Side-chain swaps in a minibinder against SarZ

The target is the HTH-type transcriptional regulator SarZ from Pseudomonadota.

Target sequence: MGELFSRRIAPYGVTLPMYRVMAVLMEFPGKSLGELCSMTTVELSTLSRLIGTMENKGLVSRRRQENNARTVEIYLTDEGQTMLAELMPIAKHYEDVATGGMSAAQIKALKKTLSEIFVRLDAIEEEMSEPQQD

Starting minibinder sequence: SVEEDGNNIIVTMDEDLSEEEVKEILKKALKKGRKKGKRAIAKYPTPRGTMVATFPPIPEEEIEETAQKMAFLIKFLPFFRMLDQIFSKLFN

Structure prediction before any mutation:
Amino acid sequence: MGELFSRRIAPYGVTLPMYRVMAVLMEFPGKSLGELCSMTTVELSTLSRLIGTMENKGLVSRRRQENNARTVEIYLTDEGQTMLAELMPIAKHYEDVATGGMSAAQIKALKKTLSEIFVRLDAIEEEMSEPQQD
Amino acid sequence: SVEEDGNNIIVTMDEDLSEEEVKEILKKALKKGRKKGKRAIAKYPTPRGTMVATFPPIPEEEIEETAQKMAFLIKFLPFFRMLDQIFSKLFN
Repeated sequence: MGELFSRRIAPYGVTLPMYRVMAVLMEFPGKSLGELCSMTTVELSTLSRLIGTMENKGLVSRRRQENNARTVEIYLTDEGQTMLAELMPIAKHYEDVATGGMSAAQIKALKKTLSEIFVRLDAIEEEMSEPQQD
Repeated sequence: SVEEDGNNIIVTMDEDLSEEEVKEILKKALKKGRKKGKRAIAKYPTPRGTMVATFPPIPEEEIEETAQKMAFLIKFLPFFRMLDQIFSKLFN
């Protein structure tokens, strides 16, 4: 799934990590580098370089936090928003091919099942993330 | 709901709207932004956050296509993010 999608978006000059950053920022605008690191699972040094590349492409911008000028928040630009919107039909086409021959009812049931799986996996990660104490 | 400040028209949508319903709301917001020379900011709640789309005043002939593209993004991105997260958890 990820590798095929990565190949299909590459002609737009967007890598899979870049897509993931844009997707997070669309739903959670104004995130610090550290927050993006945890939300995208991209290693911090790689993410820092990636943000620079994305800023040079006009896809994101940096803004200092109003309450803490030492904290820099990353925002999706209008151009980044547009780029993300251009990529969504690619993802939808991929979904349509994968669900070809399924009825609307079958697709609805599949999406519900996947949502339930996500909730179960998320709950497991919360259990595994219990803080260690000295 | 629709709010307005000095530079922005802010539309906050309800959860569970269809793609077409979102498109029509965005068209109305874009038309109002064009008429008043203000940016339109559309907020759509998702299970884990809030989709925020912003628009400068744009030509009227671009409104339909822009609303269509952004309604599609708003409706499908949360699901695709969820899929990406599921595969990441399963395959590290």

All structures and outcomes described here are model predictions, and none has been checked by experiment.

The first candidate swaps Phe72 to Leu in the binder's second helix, and the modelled interaction gets stronger. Leucine rests against the same target residues as the ring did, Met88, Pro89 and Lys92. Nearby, binder Phe76 gains contact with target Ala91 and Glu95 and binder Leu77 with target Tyr19, while binder Phe80 leaves target Met88 and Lys92. The smaller hydrophobic group may let its neighbours settle more favourably. This candidate becomes the parent sequence, on which subsequent swaps are made.

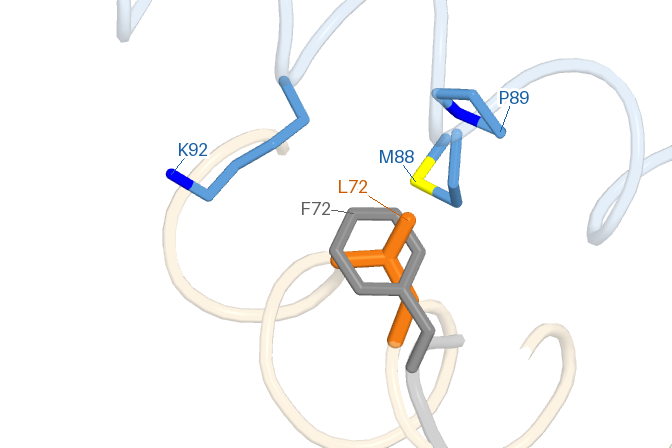
Phe72 to Leu beside target Met88, Pro89 and Lys92, with the old side chain in gray, the new one in orange and target residues in blue. Throughout, dashed lines are the polar contacts of just the one model drawn; the discussion ignores those that don't recur across predictions.

Swapping Pro78 to Arg in the same helix is predicted to be severely damaging. The proline lies against target Glu27, a plausible partner for arginine, yet the candidate has no reliable modelled binding position. Proline's compact ring and constrained backbone may matter more than a possible charge pair. The proline stays.

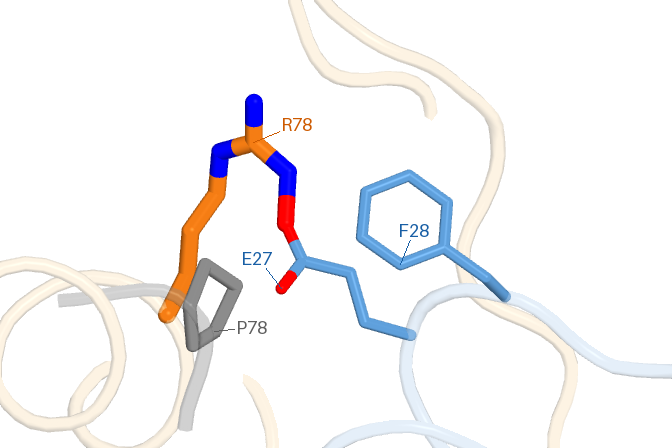
Pro78 to Arg, with target Glu27 and Phe28.

Thr50 to Ser, in the binder's fourth strand, is predicted to be tolerated. Threonine only grazes target Glu27 and Pro29, and serine is just as marginal at Met26 and Glu27. Among other small shifts, binder Arg48 trades a salt bridge with target Glu27 for one with Asp122. The threonine methyl group seems to contribute little, and the parent sequence is retained.

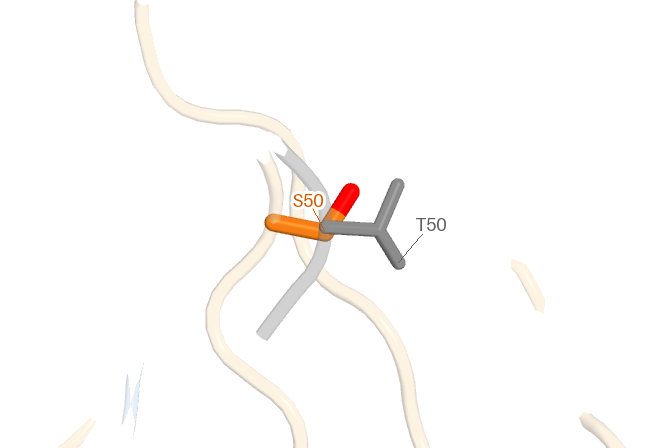
Thr50 to Ser, with no target residue near enough to draw.

With Leu72 to Ala in the binder, the modelled interaction gets weaker. Alanine has no lasting contact with the target, giving up Met88, Pro89 and Lys92, and binder Leu77 loses target Tyr19. A lone methyl group appears too short to reach this patch, so leucine remains.

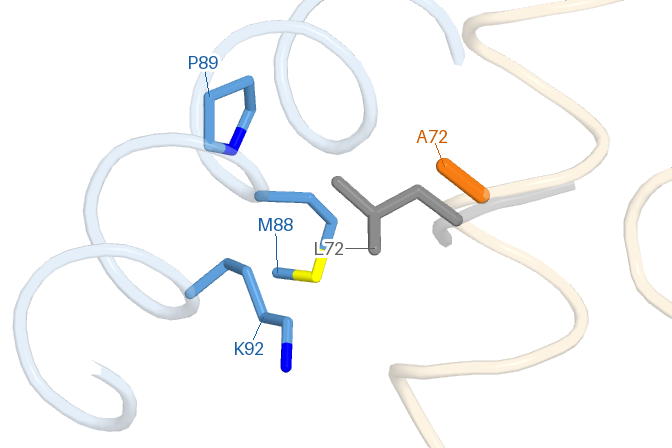
Leu72 to Ala, with target Met88, Pro89 and Lys92.

The binder swap Leu72 to Trp is predicted to be damaging. Despite its size, tryptophan keeps only Pro89 of the three target partners. Binder Leu77 again loses target Tyr19, and binder Arg48 loses its salt bridge to target Glu27. The broad, rigid indole probably fits the patch poorly, suggesting that shape counts for more than hydrophobic bulk. Leucine is kept.

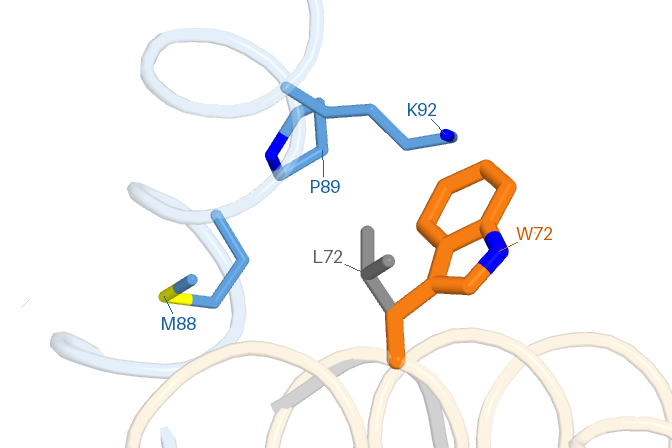
Leu72 to Trp, with target Met88, Pro89 and Lys92.

Val2 to Asp, in the binder's first strand, is predicted to be advantageous. Neither residue holds a steady contact with the target, so the contacts do not explain the gain. Asp2 joins the parent sequence.

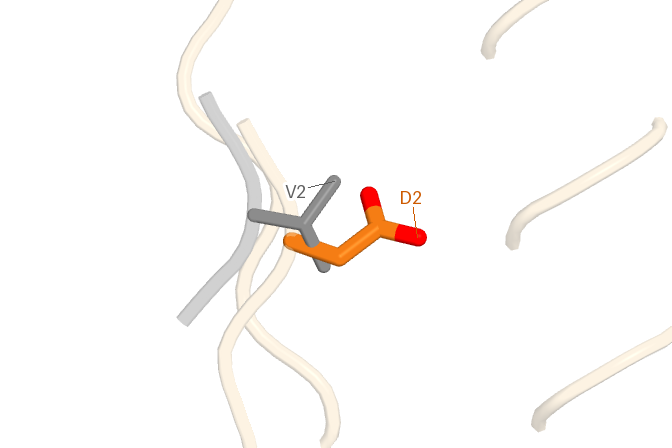
Val2 to Asp, with no target residue in drawing range.

One candidate combines Leu72 to Val, Phe76 to Leu and Ile86 to Val in the binder's second helix, and its modelled interaction is weaker. Val72 merely brushes target Met88. Where Phe76 covered target Met88, Ala91, Lys92 and Glu95, leucine reaches only Lys92. Val86 keeps target Phe118 but loses Leu114, which binder Leu83 picks up. Each swap shrinks a hydrophobic side chain, and the combined loss of packing is a likely cause, although the individual shares cannot be separated. None is carried forward.

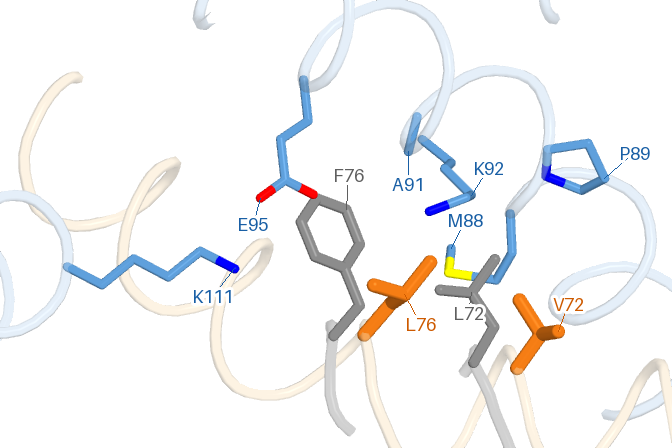
Phe76 to Leu and Leu72 to Val, with target Met88, Pro89, Ala91, Lys92, Glu95 and Lys111.

Changing binder Phe79 to Tyr leaves the modelled interaction essentially unchanged. Phenylalanine sits against target Lys111 and Leu114. Tyrosine keeps Lys111 and gives up Leu114, but lies against target Glu95 and hydrogen-bonds to it. The polar gain may roughly offset the hydrophobic loss, and the parent sequence keeps phenylalanine.

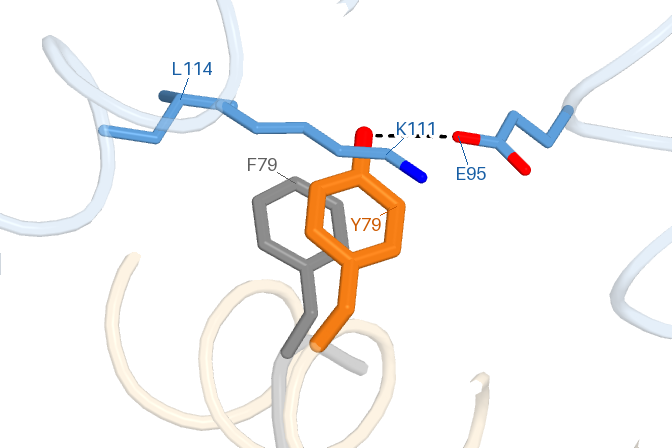
Phe79 to Tyr, with target Glu95, Lys111 and Leu114.

For Lys69 to His, in the binder's second helix, the prediction is a weaker interaction. Lysine lies along target Glu86 and forms a salt bridge with it, whereas histidine contacts only Ala85. Binder Val52 also loses target Pro29. Shorter and mostly uncharged at neutral pH, histidine is probably a poor substitute opposite a carboxylate. Lysine stays.

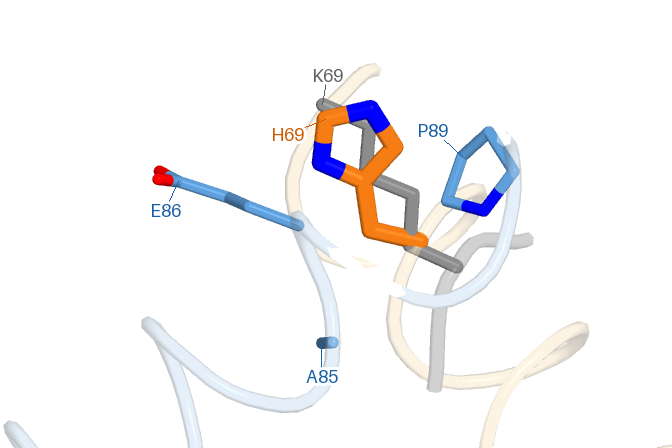
Lys69 to His, with target Ala85, Glu86 and Pro89.

Made together in the binder, Glu4 to Asp, Thr54 to Ser and Ser88 to Gln strengthen the modelled interaction. Position 4, in the first strand, has no steady target contact in either form. In the fourth strand, Ser54 keeps the backbone hydrogen bond to target Gln81 but lacks threonine's bond to Asp78. In the second helix, Ser88 scarcely reached target Arg20, while the longer glutamine lies against it and hydrogen-bonds to target Thr41. That added reach is a plausible contributor, but no swap is tested alone. All three enter the parent sequence.

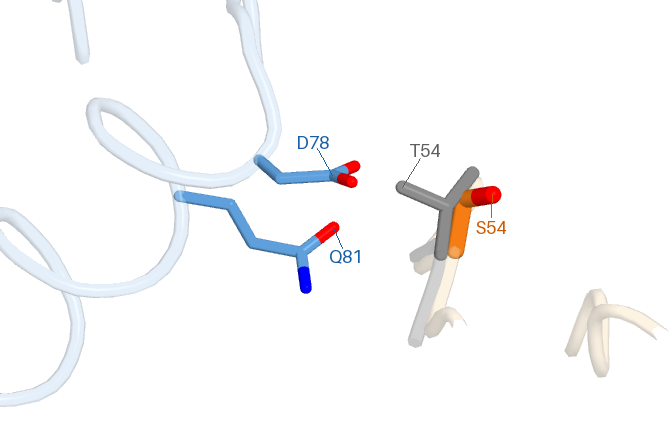
Thr54 to Ser, with target Asp78 and Gln81.

Leu77 to Gly, within the binder's second helix, is predicted to be advantageous. Leucine packs against target Tyr19, Ala23, Met26 and Met88, while glycine barely meets Tyr19 and Met88. Elsewhere, however, the binder's fourth strand gains backbone-to-backbone hydrogen bonds, from Thr50 to target Glu27 and from Val52 to target Met26. Binder Thr46 also closes on target Glu27, though binder Arg48 leaves target Phe28. Glycine usually destabilizes helices, but removing the side chain here may let the strand approach closely enough to pair with the target backbone. Gly77 is carried forward.

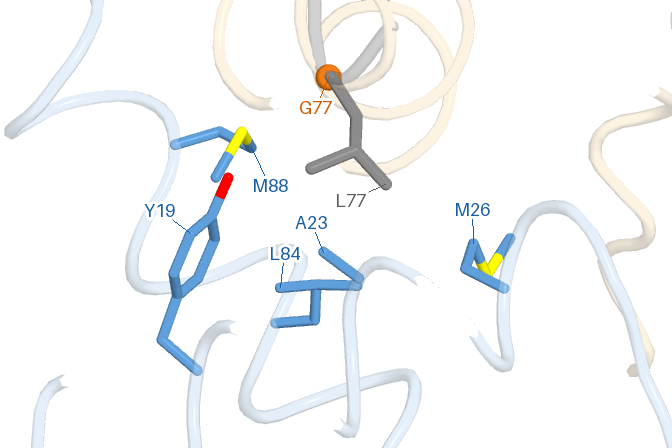
Leu77 to Gly, with target Tyr19, Ala23, Met26, Leu84 and Met88.

When binder Phe79 is swapped to Leu, the modelled interaction gets much weaker. Leucine keeps target Lys111 and loses Leu114. Tyrosine also lost Leu114 and was tolerated, so that contact alone is an unlikely explanation. Leucine offers neither an aromatic ring nor a compensating hydrogen bond, and either absence could matter. Phenylalanine remains.

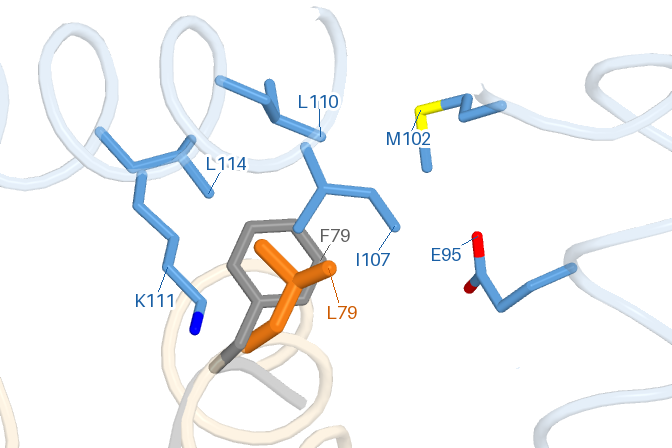
Phe79 to Leu, with target Glu95, Met102, Ile107, Leu110, Lys111 and Leu114.

A candidate carrying Phe55 to Ser in the binder's fourth strand is predicted to bind more weakly. The ring only skims target Gln81, and serine makes no steady contact, but binder Met70 loses its packing on Gln81 too. Phe55 may act mainly by supporting the binder's own fold. The swap is dropped.

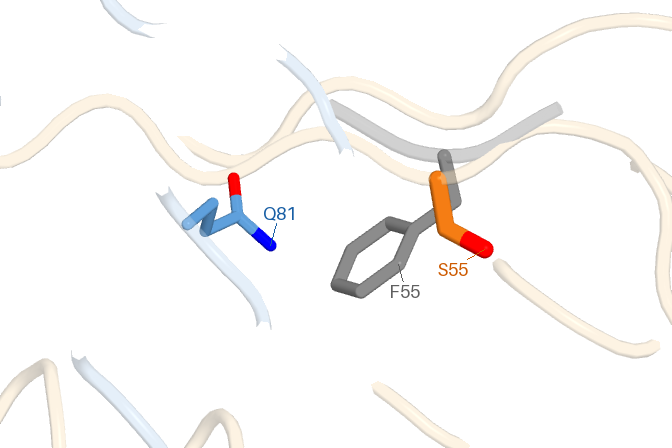
Phe55 to Ser, with target Gln81.

Leu73 to Met, in the binder's second helix, weakens the modelled interaction. Both side chains contact target Met26, Leu84, Ala85 and Met88. The differences lie around target Glu27, which gains contact with binder Pro78 but loses its hydrogen bonds to binder Thr46 and the Thr50 backbone. The longer, unbranched methionine may hold the binder at a slightly different angle and loosen the strand pairing. Leucine is retained.

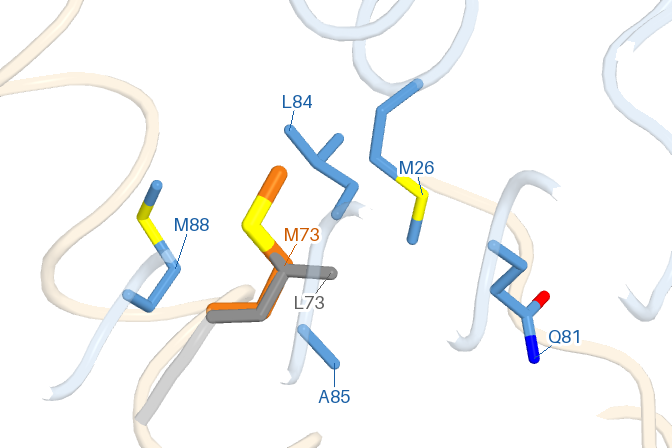
Leu73 to Met, with target Met26, Gln81, Leu84, Ala85 and Met88.

The swap Met70 to Val, also in the binder's second helix, is predicted to be tolerated. Methionine rests on target Gln81, while valine only lightly touches Gln81 and Ala85. This packing appears dispensable, which suggests that its loss was not the main problem with Phe55 to Ser. The parent sequence is unchanged.

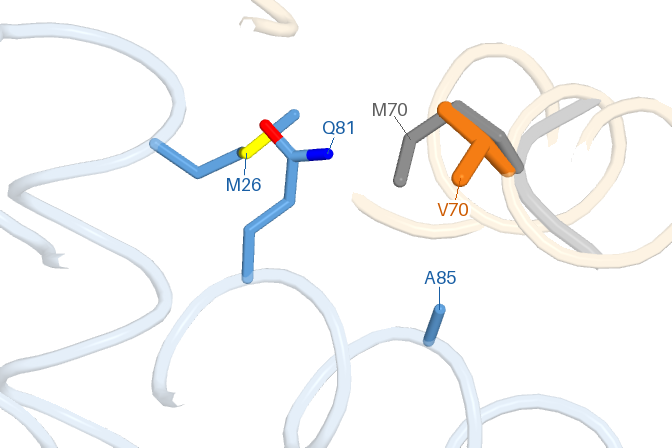
Met70 to Val, with target Met26, Gln81 and Ala85.

With binder Pro78 to Glu, the modelled interaction becomes far weaker. Proline now just grazes target Glu27, and glutamate puts a second negative charge close to it. Despite some new contacts at binder Arg48 and Phe79, the Thr50 backbone bond to target Glu27 disappears, binder Arg81 loses target Val24, and binder Met82 loses target Phe118. Repulsion may contribute, but arginine was also very damaging here, pointing to a need for proline's compactness or backbone geometry. Proline stays.

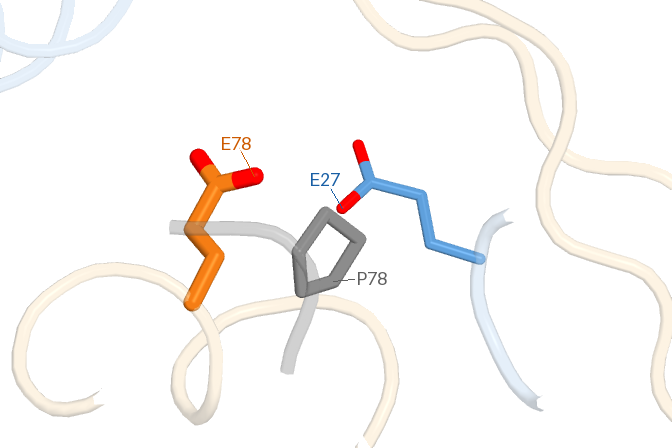
Pro78 to Glu, with target Glu27.

The best design overall carries Val2 to Asp, Glu4 to Asp, Thr54 to Ser, Phe72 to Leu, Leu77 to Gly and Ser88 to Gln. Its modelled interaction is much stronger than that of the starting design, and its interface is predicted with confidence.

Final sequence: SDEDDGNNIIVTMDEDLSEEEVKEILKKALKKGRKKGKRAIAKYPTPRGTMVASFPPIPEEEIEETAQKMALLIKFGPFFRMLDQIFQKLFN

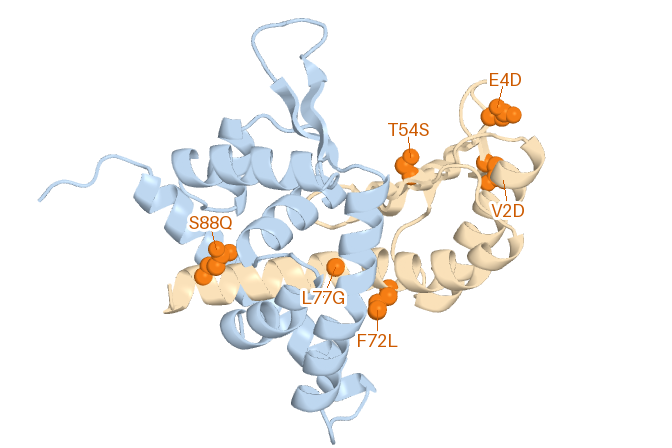
The final complex, with the target in pale blue, the binder in pale orange and side chains that differ from the start as orange spheres.

The predictions favor a largely hydrophobic helix face with closely fitted side chains. Leucine is preferred at binder position 72, against target Met88, Pro89 and Lys92, and at 73, against target Met26, Leu84, Ala85 and Met88. Position 79, beside target Lys111, favors an aromatic ring. Binder Phe76 and Phe80 flank target Ala91, while binder Met82, Leu83, Ile86 and Leu90 share the surface formed by target Leu114, Phe118 and Leu121, though none of these six is tested alone. Glycine at 77 and proline at 78 are favored, apparently letting the binder's fourth strand pair with the backbone of target Met26 and Glu27.

Around this core, the models favor a long positive side chain at binder position 69, facing target Glu86. The final design also has salt bridges from binder Arg39, Arg81, Asp84 and Lys89 to target Asp78, Glu27, Arg20 and Glu125 respectively, and hydrogen bonds from binder Gln88 to target Arg20 and Thr41. Binder positions 50 and 70 tolerate the smaller residues tried. The predictions argue against long charged residues at binder position 78, very small or very bulky ones at 72, methionine at 73, leucine at 79, histidine at 69 and replacing the ring at 55 with serine.